Q: What is the target, and how does the starting design sit on it?

A: The target is an IrrE N-terminal-like domain-containing protein from unclassified Caudoviricetes, possibly just one domain of it. All structures and binding effects here are inferred by computation, not observed.

Target: MVKSEIKDTLKEHNISICFFDGNELNREGFFVPSLDTVFVNNLLPEKDFDRVILHELGHIKHSKYSYDFLSTKLENEANRFMIKKLLNQYLEKIDIAEFNIVQFAKANKLNTLCDEAMIQDELKKILSK

Starting design: MSDREEYRQLLIAYRFNRRILRSGDPDAQRLAGHFLNDPRRFRRFVRRLGRRLDRLARRLRRR

This is the structural model for those sequences.
Amino acid sequence: MVKSEIKDTLKEHNISICFFDGNELNREGFFVPSLDTVFVNNLLPEKDFDRVILHELGHIKHSKYSYDFLSTKLENEANRFMIKKLLNQYLEKIDIAEFNIVQFAKANKLNTLCDEAMIQDELKKILSK
Amino acid sequence: MSDREEYRQLLIAYRFNRRILRSGDPDAQRLAGHFLNDPRRFRRFVRRLGRRLDRLARRLRRR
Repeated sequence: MVKSEIKDTLKEHNISICFFDGNELNREGFFVPSLDTVFVNNLLPEKDFDRVILHELGHIKHSKYSYDFLSTKLENEANRFMIKKLLNQYLEKIDIAEFNIVQFAKANKLNTLCDEAMIQDELKKILSK
Repeated sequence: MSDREEYRQLLIAYRFNRRILRSGDPDAQRLAGHFLNDPRRFRRFVRRLGRRLDRLARRLRRR
């Protein structure tokens, strides 16, 4: 299910969502700048749609460049955009005092030490407001 | 991403959505148009995707 925040972001950037057959392509999603479209694997559990869409939307500013040329830095920026949006969604549902970073990371398949560091950084920004 | 890999990925997406468009099944179209609330917009998008594939195919053939 797509949250209203994702719909607002899609409208703001004039981005479409389209699905592809996950039986024929083994990846979660991809962004095609020439079409302004995020393509999402149709076999993903609905709980994963938001994470995948937000990750691909993090590439919007990079839409004019080939990602074969892109550095790890650009992927990290996309991941940070995704994590920020996922955190805001999650914290609408629960109290910050109840937040568990390990549980959040598992639920969103954010398994690396780099991912956990990004989650901590983005959470600190939210708390300092 | 190379032109050849983009073509492959878009072809997979095109075939899936073309099948849904031709089926006329409202439930399948709702799934495919999850963020497209308009059947006319969905049809236009599938045509646009097909045209992108045609341009890529021509580019790949010129080699």

This 63-residue helical minibinder lies across the target's strands and nearby loops. Its first helix reaches target Phe19, Phe20, Leu25 and Phe39, a loop meets target Ile17, and its third helix covers target Leu35 and Phe39. Each variant mutates the parent, the best binder so far.

Q: What do Phe16→Leu, Asn17→Met and Leu31→Phe do?

A: Binder Phe16 rests on target Phe19, Phe20, Asp21 and Asn42. Asn17 hydrogen-bonds to the backbone of target Phe19, a residue Leu31 grazes. The variant is a large predicted loss, with no reliable pose. Methionine cannot reproduce asparagine's hydrogen bond, which may contribute.

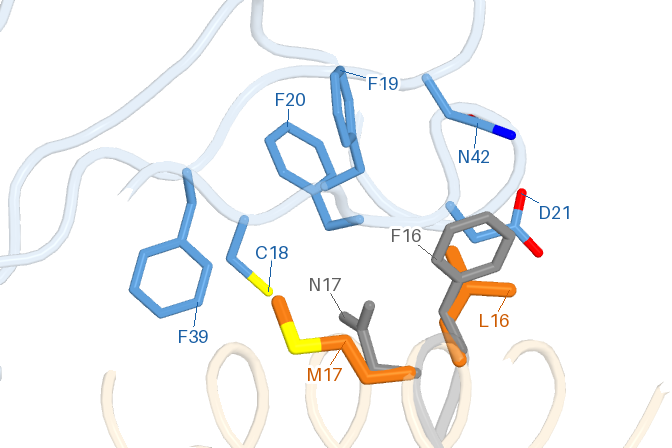
Phe16→Leu and Asn17→Met are overlaid on the parent's pose near target Phe19, Phe20 and Asn42, with old side chains gray, new ones orange and target residues blue. Here and below, any dashes link polar atoms that lie close in one sampled model; the description keeps to bonds found in a majority of the models.

Q: And Glu6→Leu, Leu10→Ile and Phe35→Leu?

A: Binder Glu6 skims target Val32 and Ser34, Leu10 contacts target Val32, Leu35 and Phe39, and Phe35 meets target Val2, Leu10 and Ile17. The set is predicted to be very damaging, and its placement is uncertain. Reshaping two hydrophobic contacts at once may spoil the fit.

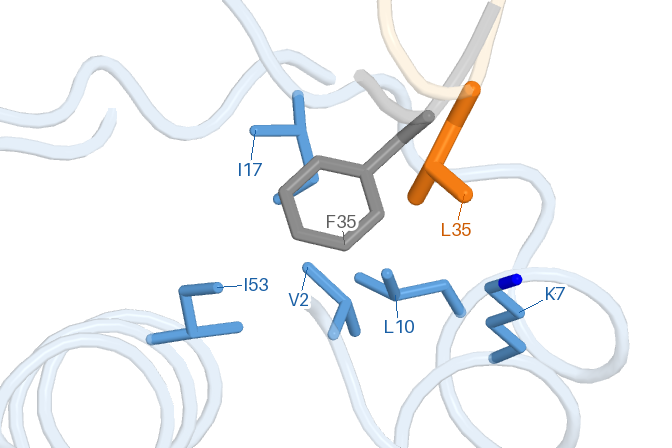
Phe35→Leu is shown with target Val2, Leu10 and Ile17.

Q: How about Ile12→Phe, Ala13→Glu and Phe16→Leu?

A: Binder Ile12 touches target Glu24 and Leu25, Ala13 faces target Phe39, and Phe16 covers the patch around target Phe19. This is far inferior by the score, without a dependable pose. Burying glutamate's charge against an aromatic ring could be costly.

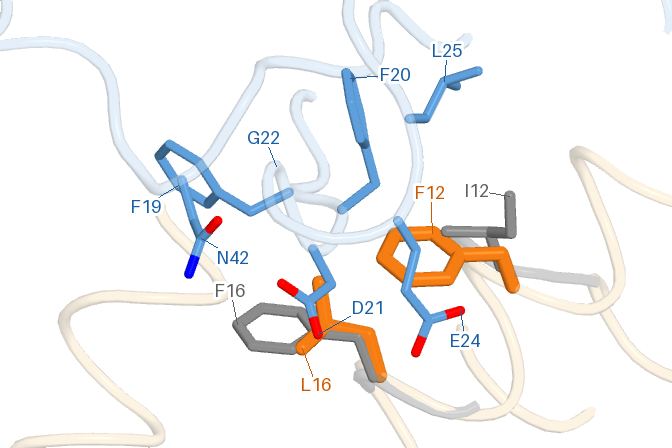
Phe16→Leu and Ile12→Phe are overlaid on the parent's pose beside target Phe19, Phe20 and Leu25.

Q: What about Gln9→Phe, Leu10→Asp and Phe16→His?

A: Binder Gln9 contacts target Leu25 and Phe30 and hydrogen-bonds to target Arg27, while Leu10 and Phe16 cover largely hydrophobic patches. The mutations are predicted to weaken binding greatly, and no clear arrangement emerges. Aspartate seems a poor partner for target Val32, Leu35 and Phe39.

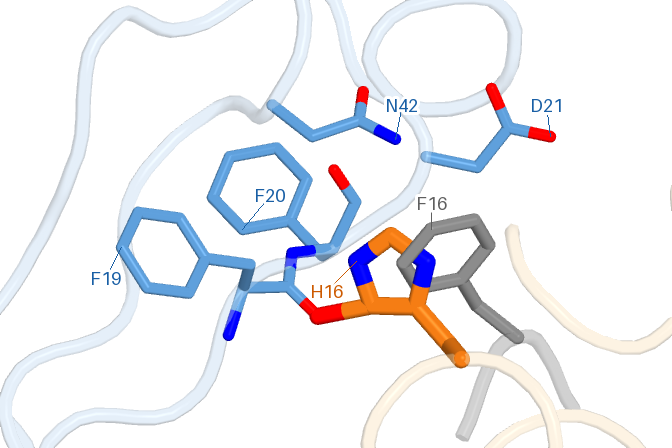
Phe16→His appears with target Phe19, Phe20, Asp21 and Asn42.

Q: How do Glu6→Ser, Ile12→Met and Ala13→Val fare?

A: Binder Glu6 is peripheral, Ile12 leans on target Glu24 and Leu25, and Ala13 sits against target Phe39. A large predicted loss follows, with the pose unresolved. Valine's branching may crowd a space that suits alanine.

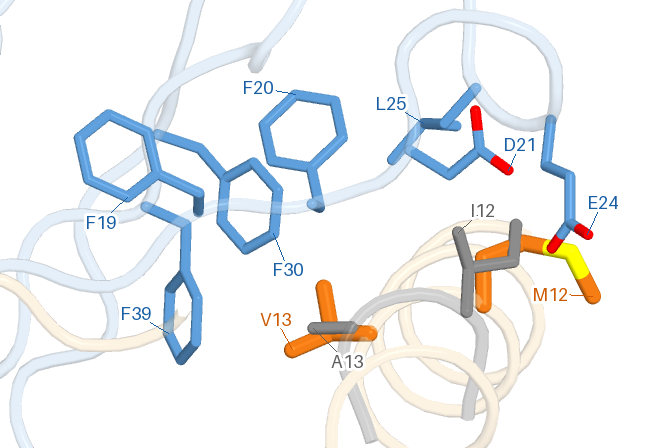
Ala13→Val and Ile12→Met are drawn with target Glu24, Leu25 and Phe39.

Q: What follows from Arg8→Pro, Asn17→Asp and Leu31→Gln?

A: Binder Arg8 brushes target Glu24 and Leu25, Asn17 bonds to the target Phe19 backbone, and Leu31 lies just within reach of that residue. The variant is far inferior by the score and cannot be placed reliably. Proline may disrupt the first helix, and aspartate lacks asparagine's hydrogen-bond donor.

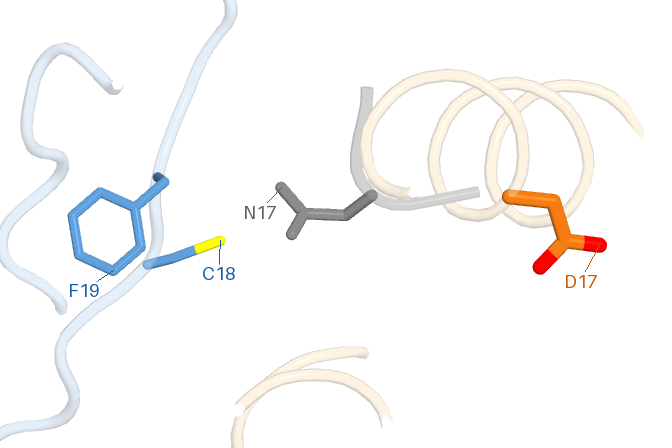
Asn17→Asp is overlaid on the parent's pose beside target Cys18 and Phe19.

Q: And Phe16→Asn, Phe35→Met and Phe45→Ser?

A: These binder rings meet the target around Phe19, around Ile17, and at Cys18, Thr37 and Phe39, respectively. Replacing them is predicted to be severely damaging, leaving no trustworthy pose. Much hydrophobic surface disappears, which is a plausible cause.

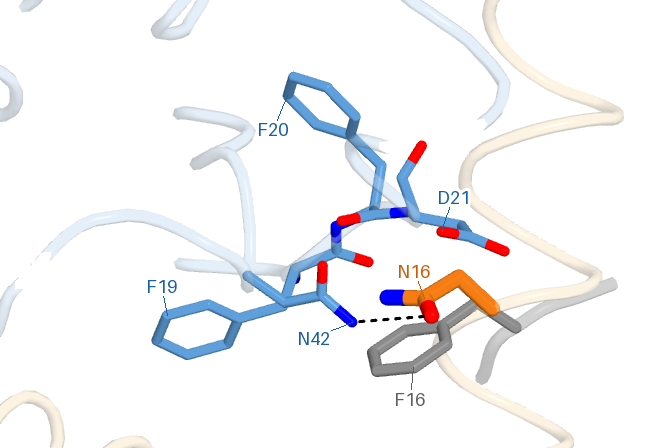
Phe16→Asn is shown with target Phe19, Phe20, Asp21 and Asn42.

Q: What happens with Asn17→Tyr, Phe35→Trp and Arg52→Ser?

A: Binder Asn17 bonds to the target backbone, Phe35 lies on target Ile17, and Arg52 contacts target Ser34 and Leu35, hydrogen-bonding to the serine. The result is a large predicted loss with no settled pose. Two hydrogen bonds may be sacrificed while the larger rings crowd the interface.

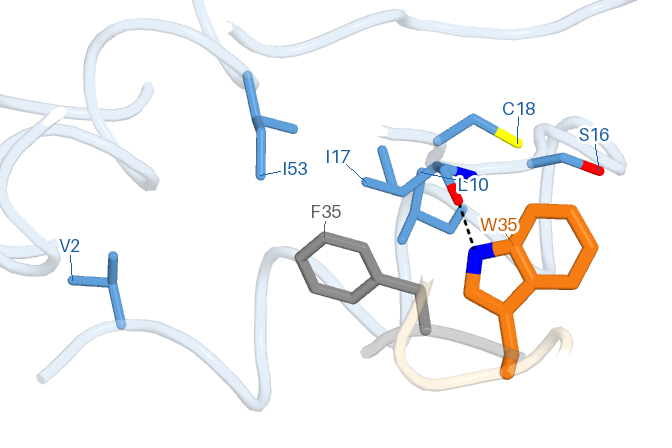
Phe35→Trp appears with target Val2, Leu10 and Ile17.

Q: How about Met1→Ile, Phe16→Leu and Leu36→Phe?

A: Binder Met1 grazes target Tyr67 and Asp68, Phe16 occupies the target Phe19 patch, and Leu36 skims target Ile17. The set is predicted to be tolerated, about level with the parent, which stays. Leu16 keeps the ring's partners, Ile1 contacts target Lys64 and Asp68, and Phe36 remains marginal. Binder Arg15 gains a salt bridge to target Glu24, while His34 loses target Phe19. Leucine can apparently serve at 16, so its companions may explain the earlier losses.

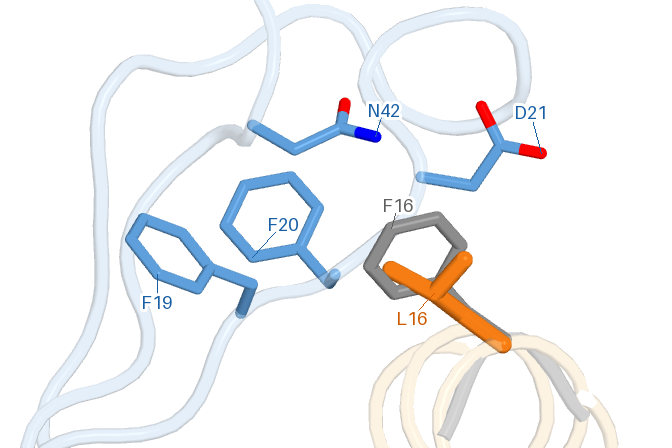
Phe16→Leu is drawn with target Phe19, Phe20, Asp21 and Asn42.

Q: What do Ala32→Val, Phe35→Arg and Phe45→Tyr do?

A: Binder Ala32 lightly meets target Phe19, Phe35 rests on target Ile17 and nearby hydrophobic residues, and Phe45 covers target Cys18, Thr37 and Phe39. The variant is plainly inferior by the score. It adopts a different pose: Tyr45 hydrogen-bonds to target Glu24, Arg35 grazes that glutamate, and Val32 brushes target Leu25. The added polar groups may disfavor the original placement.

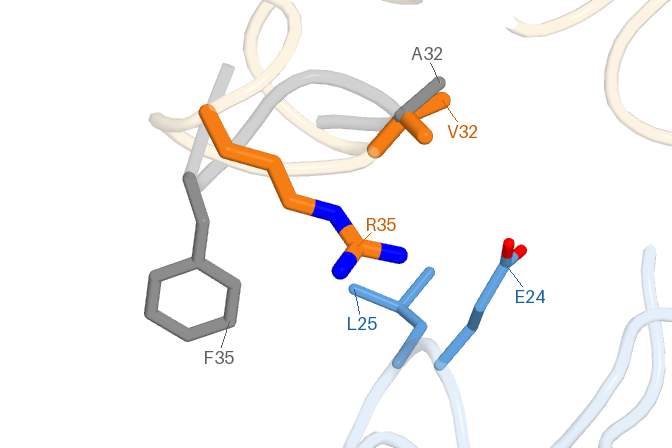
Phe35→Arg and Ala32→Val appear near target Glu24 and Leu25, with the parent overlaid on the new pose.

Q: And Ala13→Val, Phe16→Tyr and Phe35→Val?

A: Binder Ala13, Phe16 and Phe35 sit against target Phe39, Phe19 and Ile17, respectively. The combination is predicted to weaken binding sharply, and its pose is uncertain. Valine at 13 again accompanies a loss, consistent with crowding, though it is not isolated.

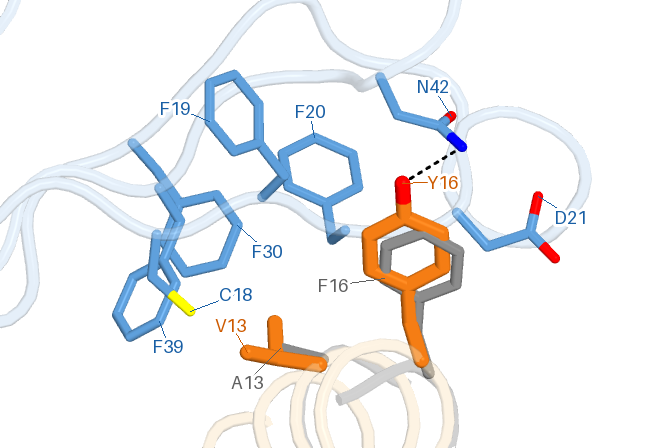
Phe16→Tyr and Ala13→Val are shown with target Phe19, Phe20 and Phe39.

Q: What about Ile12→Val, Phe16→Tyr and His34→Glu?

A: Binder Ile12 contacts target Glu24 and Leu25, Phe16 the target Phe19 patch, and His34 target Val2 and Phe19. This is a clear predicted gain and becomes the parent. Val12 adds target Phe20, Tyr16 keeps the same partners, and Glu34 has no lasting target contact. Binder Phe35 leaves target Leu10, and Arg48 loses a hydrogen bond to the target Leu35 backbone. Smaller valine may let the helix settle, and tyrosine may suit a partly polar patch, but credit cannot be divided.

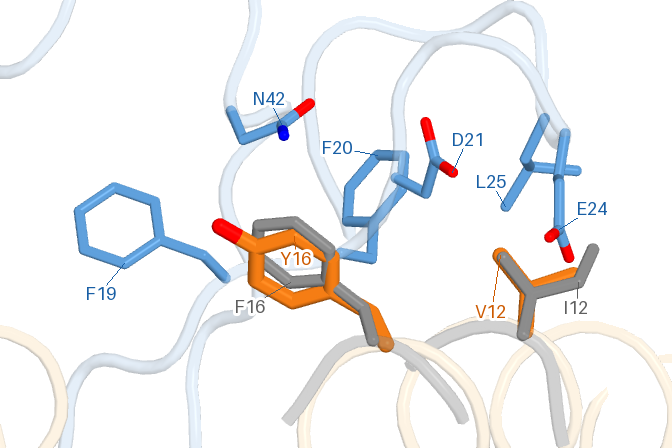
Phe16→Tyr and Ile12→Val are drawn with target Phe19, Phe20, Asp21 and Leu25.

Q: From this parent, how do Val12→Ile, Tyr16→Phe and Asn17→Arg fare?

A: Binder Val12 and Tyr16 both touch target Phe20, and Asn17 still bonds to the target Phe19 backbone. The variant is predicted to be highly damaging, with no credible pose. Since two mutations merely restore starting residues, bulky Arg17 is the likeliest cause.

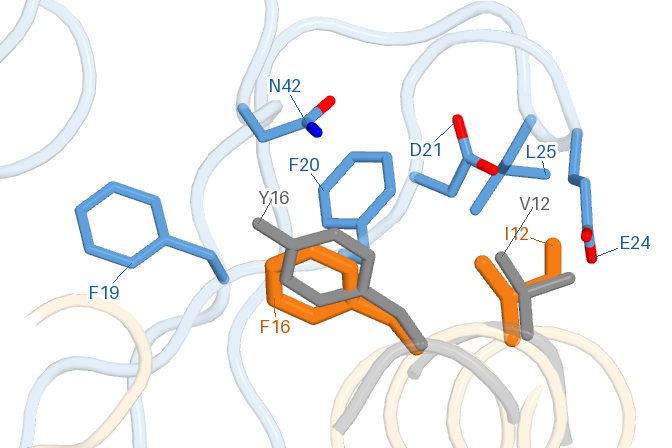
Tyr16→Phe and Val12→Ile are overlaid on the parent's pose near target Phe19, Phe20 and Leu25.

Q: What follows from Phe35→Lys, Leu36→His and Leu49→Phe?

A: In this parent, binder Phe35 contacts target Ile17 and Phe19 and shares a backbone hydrogen bond with Ile17. Leu36 skims target Ser16 to Cys18, and Leu49 meets target Phe39. A large predicted loss results. Lys35 contacts only target Ser16, His36 stays marginal, and Phe49 touches target Leu35 and Phe39. Losing the backbone pairing may outweigh that added contact.

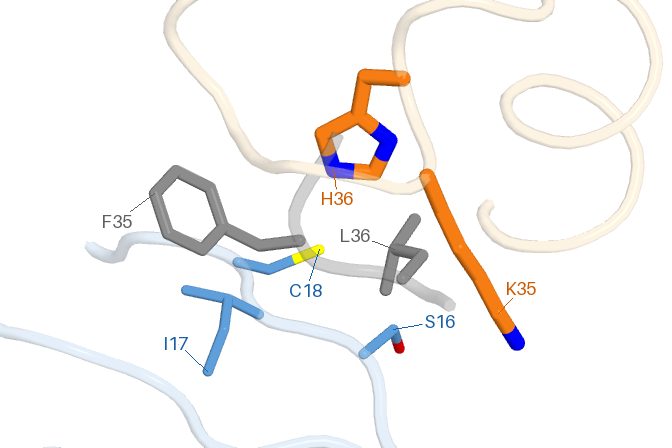
Phe35→Lys and Leu36→His appear beside target Ser16, Ile17 and Cys18, with the parent overlaid on the new pose.

Q: And Leu10→Val, Phe35→Ile and Arg48→Met?

A: Binder Leu10 spans target Val32, Leu35 and Phe39, Phe35 pairs with target Ile17, and Arg48 leans on target Leu35. The variant is clearly inferior by the score. Val10 only grazes target Leu35, Ile35 keeps the packing without the backbone bond, and Met48 retains its partner. Valine is probably too short to fill leucine's place.

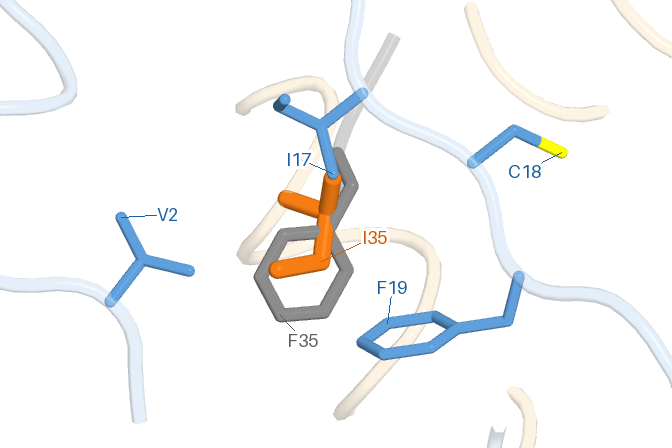
Phe35→Ile is shown with target Ile17 and Phe19.

Q: How about Gln9→Ala, Phe35→Thr and Arg63→Gln?

A: Binder Gln9 touches target Leu25 and Phe30, Phe35 rests on target Ile17 and Phe19, and Arg63 has no stable target contact. The set is predicted to strengthen binding greatly and becomes the parent. Thr35 keeps the packing and backbone pairing with target Ile17 and adds a side-chain hydrogen bond to its backbone. Ala9 keeps target Phe30, and Gln63 stays free. Binder Met1 now reaches target Arg27 and Phe30, and Leu36 target Ser16, although salt bridges to target Arg27 and Asp21 disappear. Threonine's hydroxyl plausibly suits the exposed strand edge, and alanine may make room for Met1, but neither is tested alone.

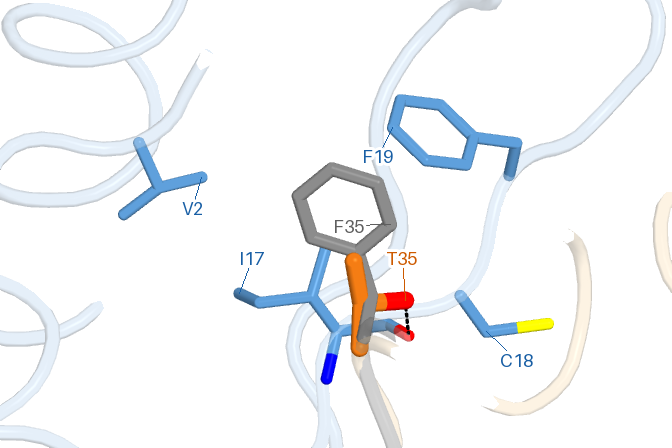
Phe35→Thr is drawn with target Ile17, Cys18 and Phe19.

Q: What do Met1→Phe, Asn37→Arg and Leu49→Val do to this parent?

A: Binder Met1 lies on target Arg27 and Phe30, Asn37 hydrogen-bonds to target Asn14 and, through its backbone, Ser16, and Leu49 contacts target Phe39. The outcome is a large predicted loss. Phe1 keeps both partners, but Arg37 disengages, Val49 merely brushes target Leu35, and Thr35 loses its backbone pairing. A loosened loop and thinner packing are likely causes.

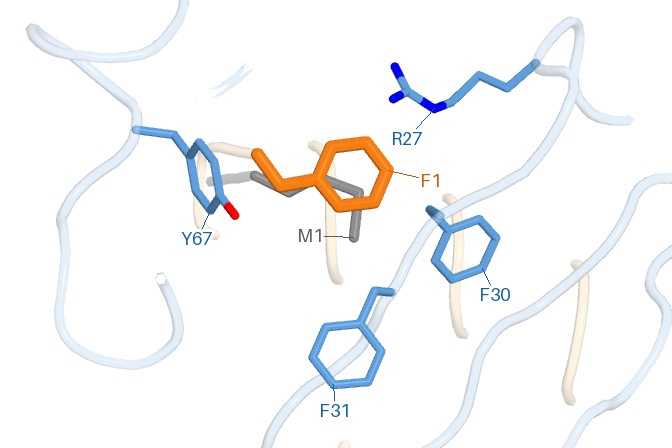
Met1→Phe appears with target Arg27 and Phe30.

Q: And Met1→Lys, Val12→Leu and Phe45→Met?

A: Binder Met1 meets target Arg27 and Phe30, Val12 target Phe20, Glu24 and Leu25, and Phe45 target Cys18, Thr37 and Phe39. The set is predicted to be very damaging. The pose shifts: Lys1 detaches, Leu12 loses target Phe20, and Met45 loses target Thr37. New contacts form, including a backbone bond from binder Ala32 to target Phe19, but Thr35's pairing breaks. Target Arg27 may repel lysine, and the other replacements may fit less snugly.

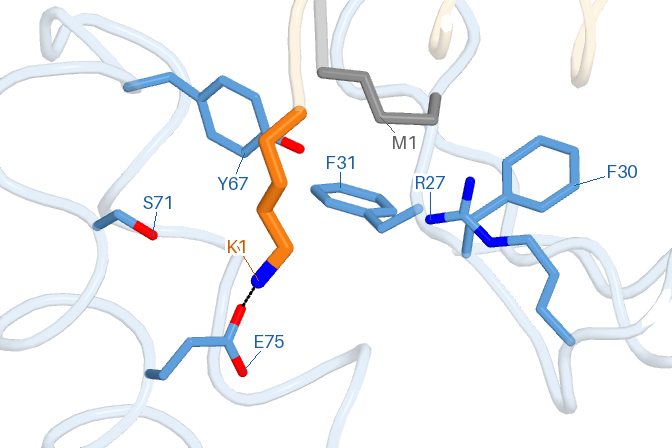
Met1→Lys is shown with target Arg27 and Phe30.

Q: Which design is best overall?

A: The one carrying Gln9→Ala, Ile12→Val, Phe16→Tyr, His34→Glu, Phe35→Thr and Arg63→Gln. It is far superior to the start by the score, with a confidently modelled interface.

Final design: MSDREEYRALLVAYRYNRRILRSGDPDAQRLAGETLNDPRRFRRFVRRLGRRLDRLARRLRRQ

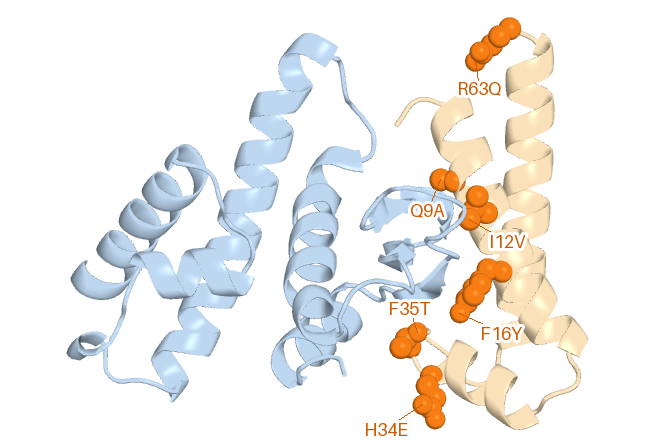
The whole final complex shows the target pale blue, the binder pale orange and side chains that differ from the start as orange spheres.

Q: What does this target want from a binder?

A: The predictions favor hydrophobic coverage of its strands, with leucine at binder positions 10 and 49 and phenylalanine at 45 around target Phe39. The first helix does best with small residues at 9, 12 and 13, and a large one such as Tyr16 over target Phe19 and Phe20. Binder Met1 covers target Phe30.

They also favor short polar side chains along the strand edge: binder Asn17 at the target Phe19 backbone, Thr35 at target Ile17, and Asn37 at target Asn14. Binder Arg15 and Arg52 add polar links to target Glu24 and Ser34.

Because mutations come in groups, the cautions are inferences. The predictions argue against charges at binder positions 10, 13 and 35, extra bulk at 13, replacing Asn17, shrinking the hydrophobic residues around target Phe39, and disturbing the loop's backbone pairing with target Ile17.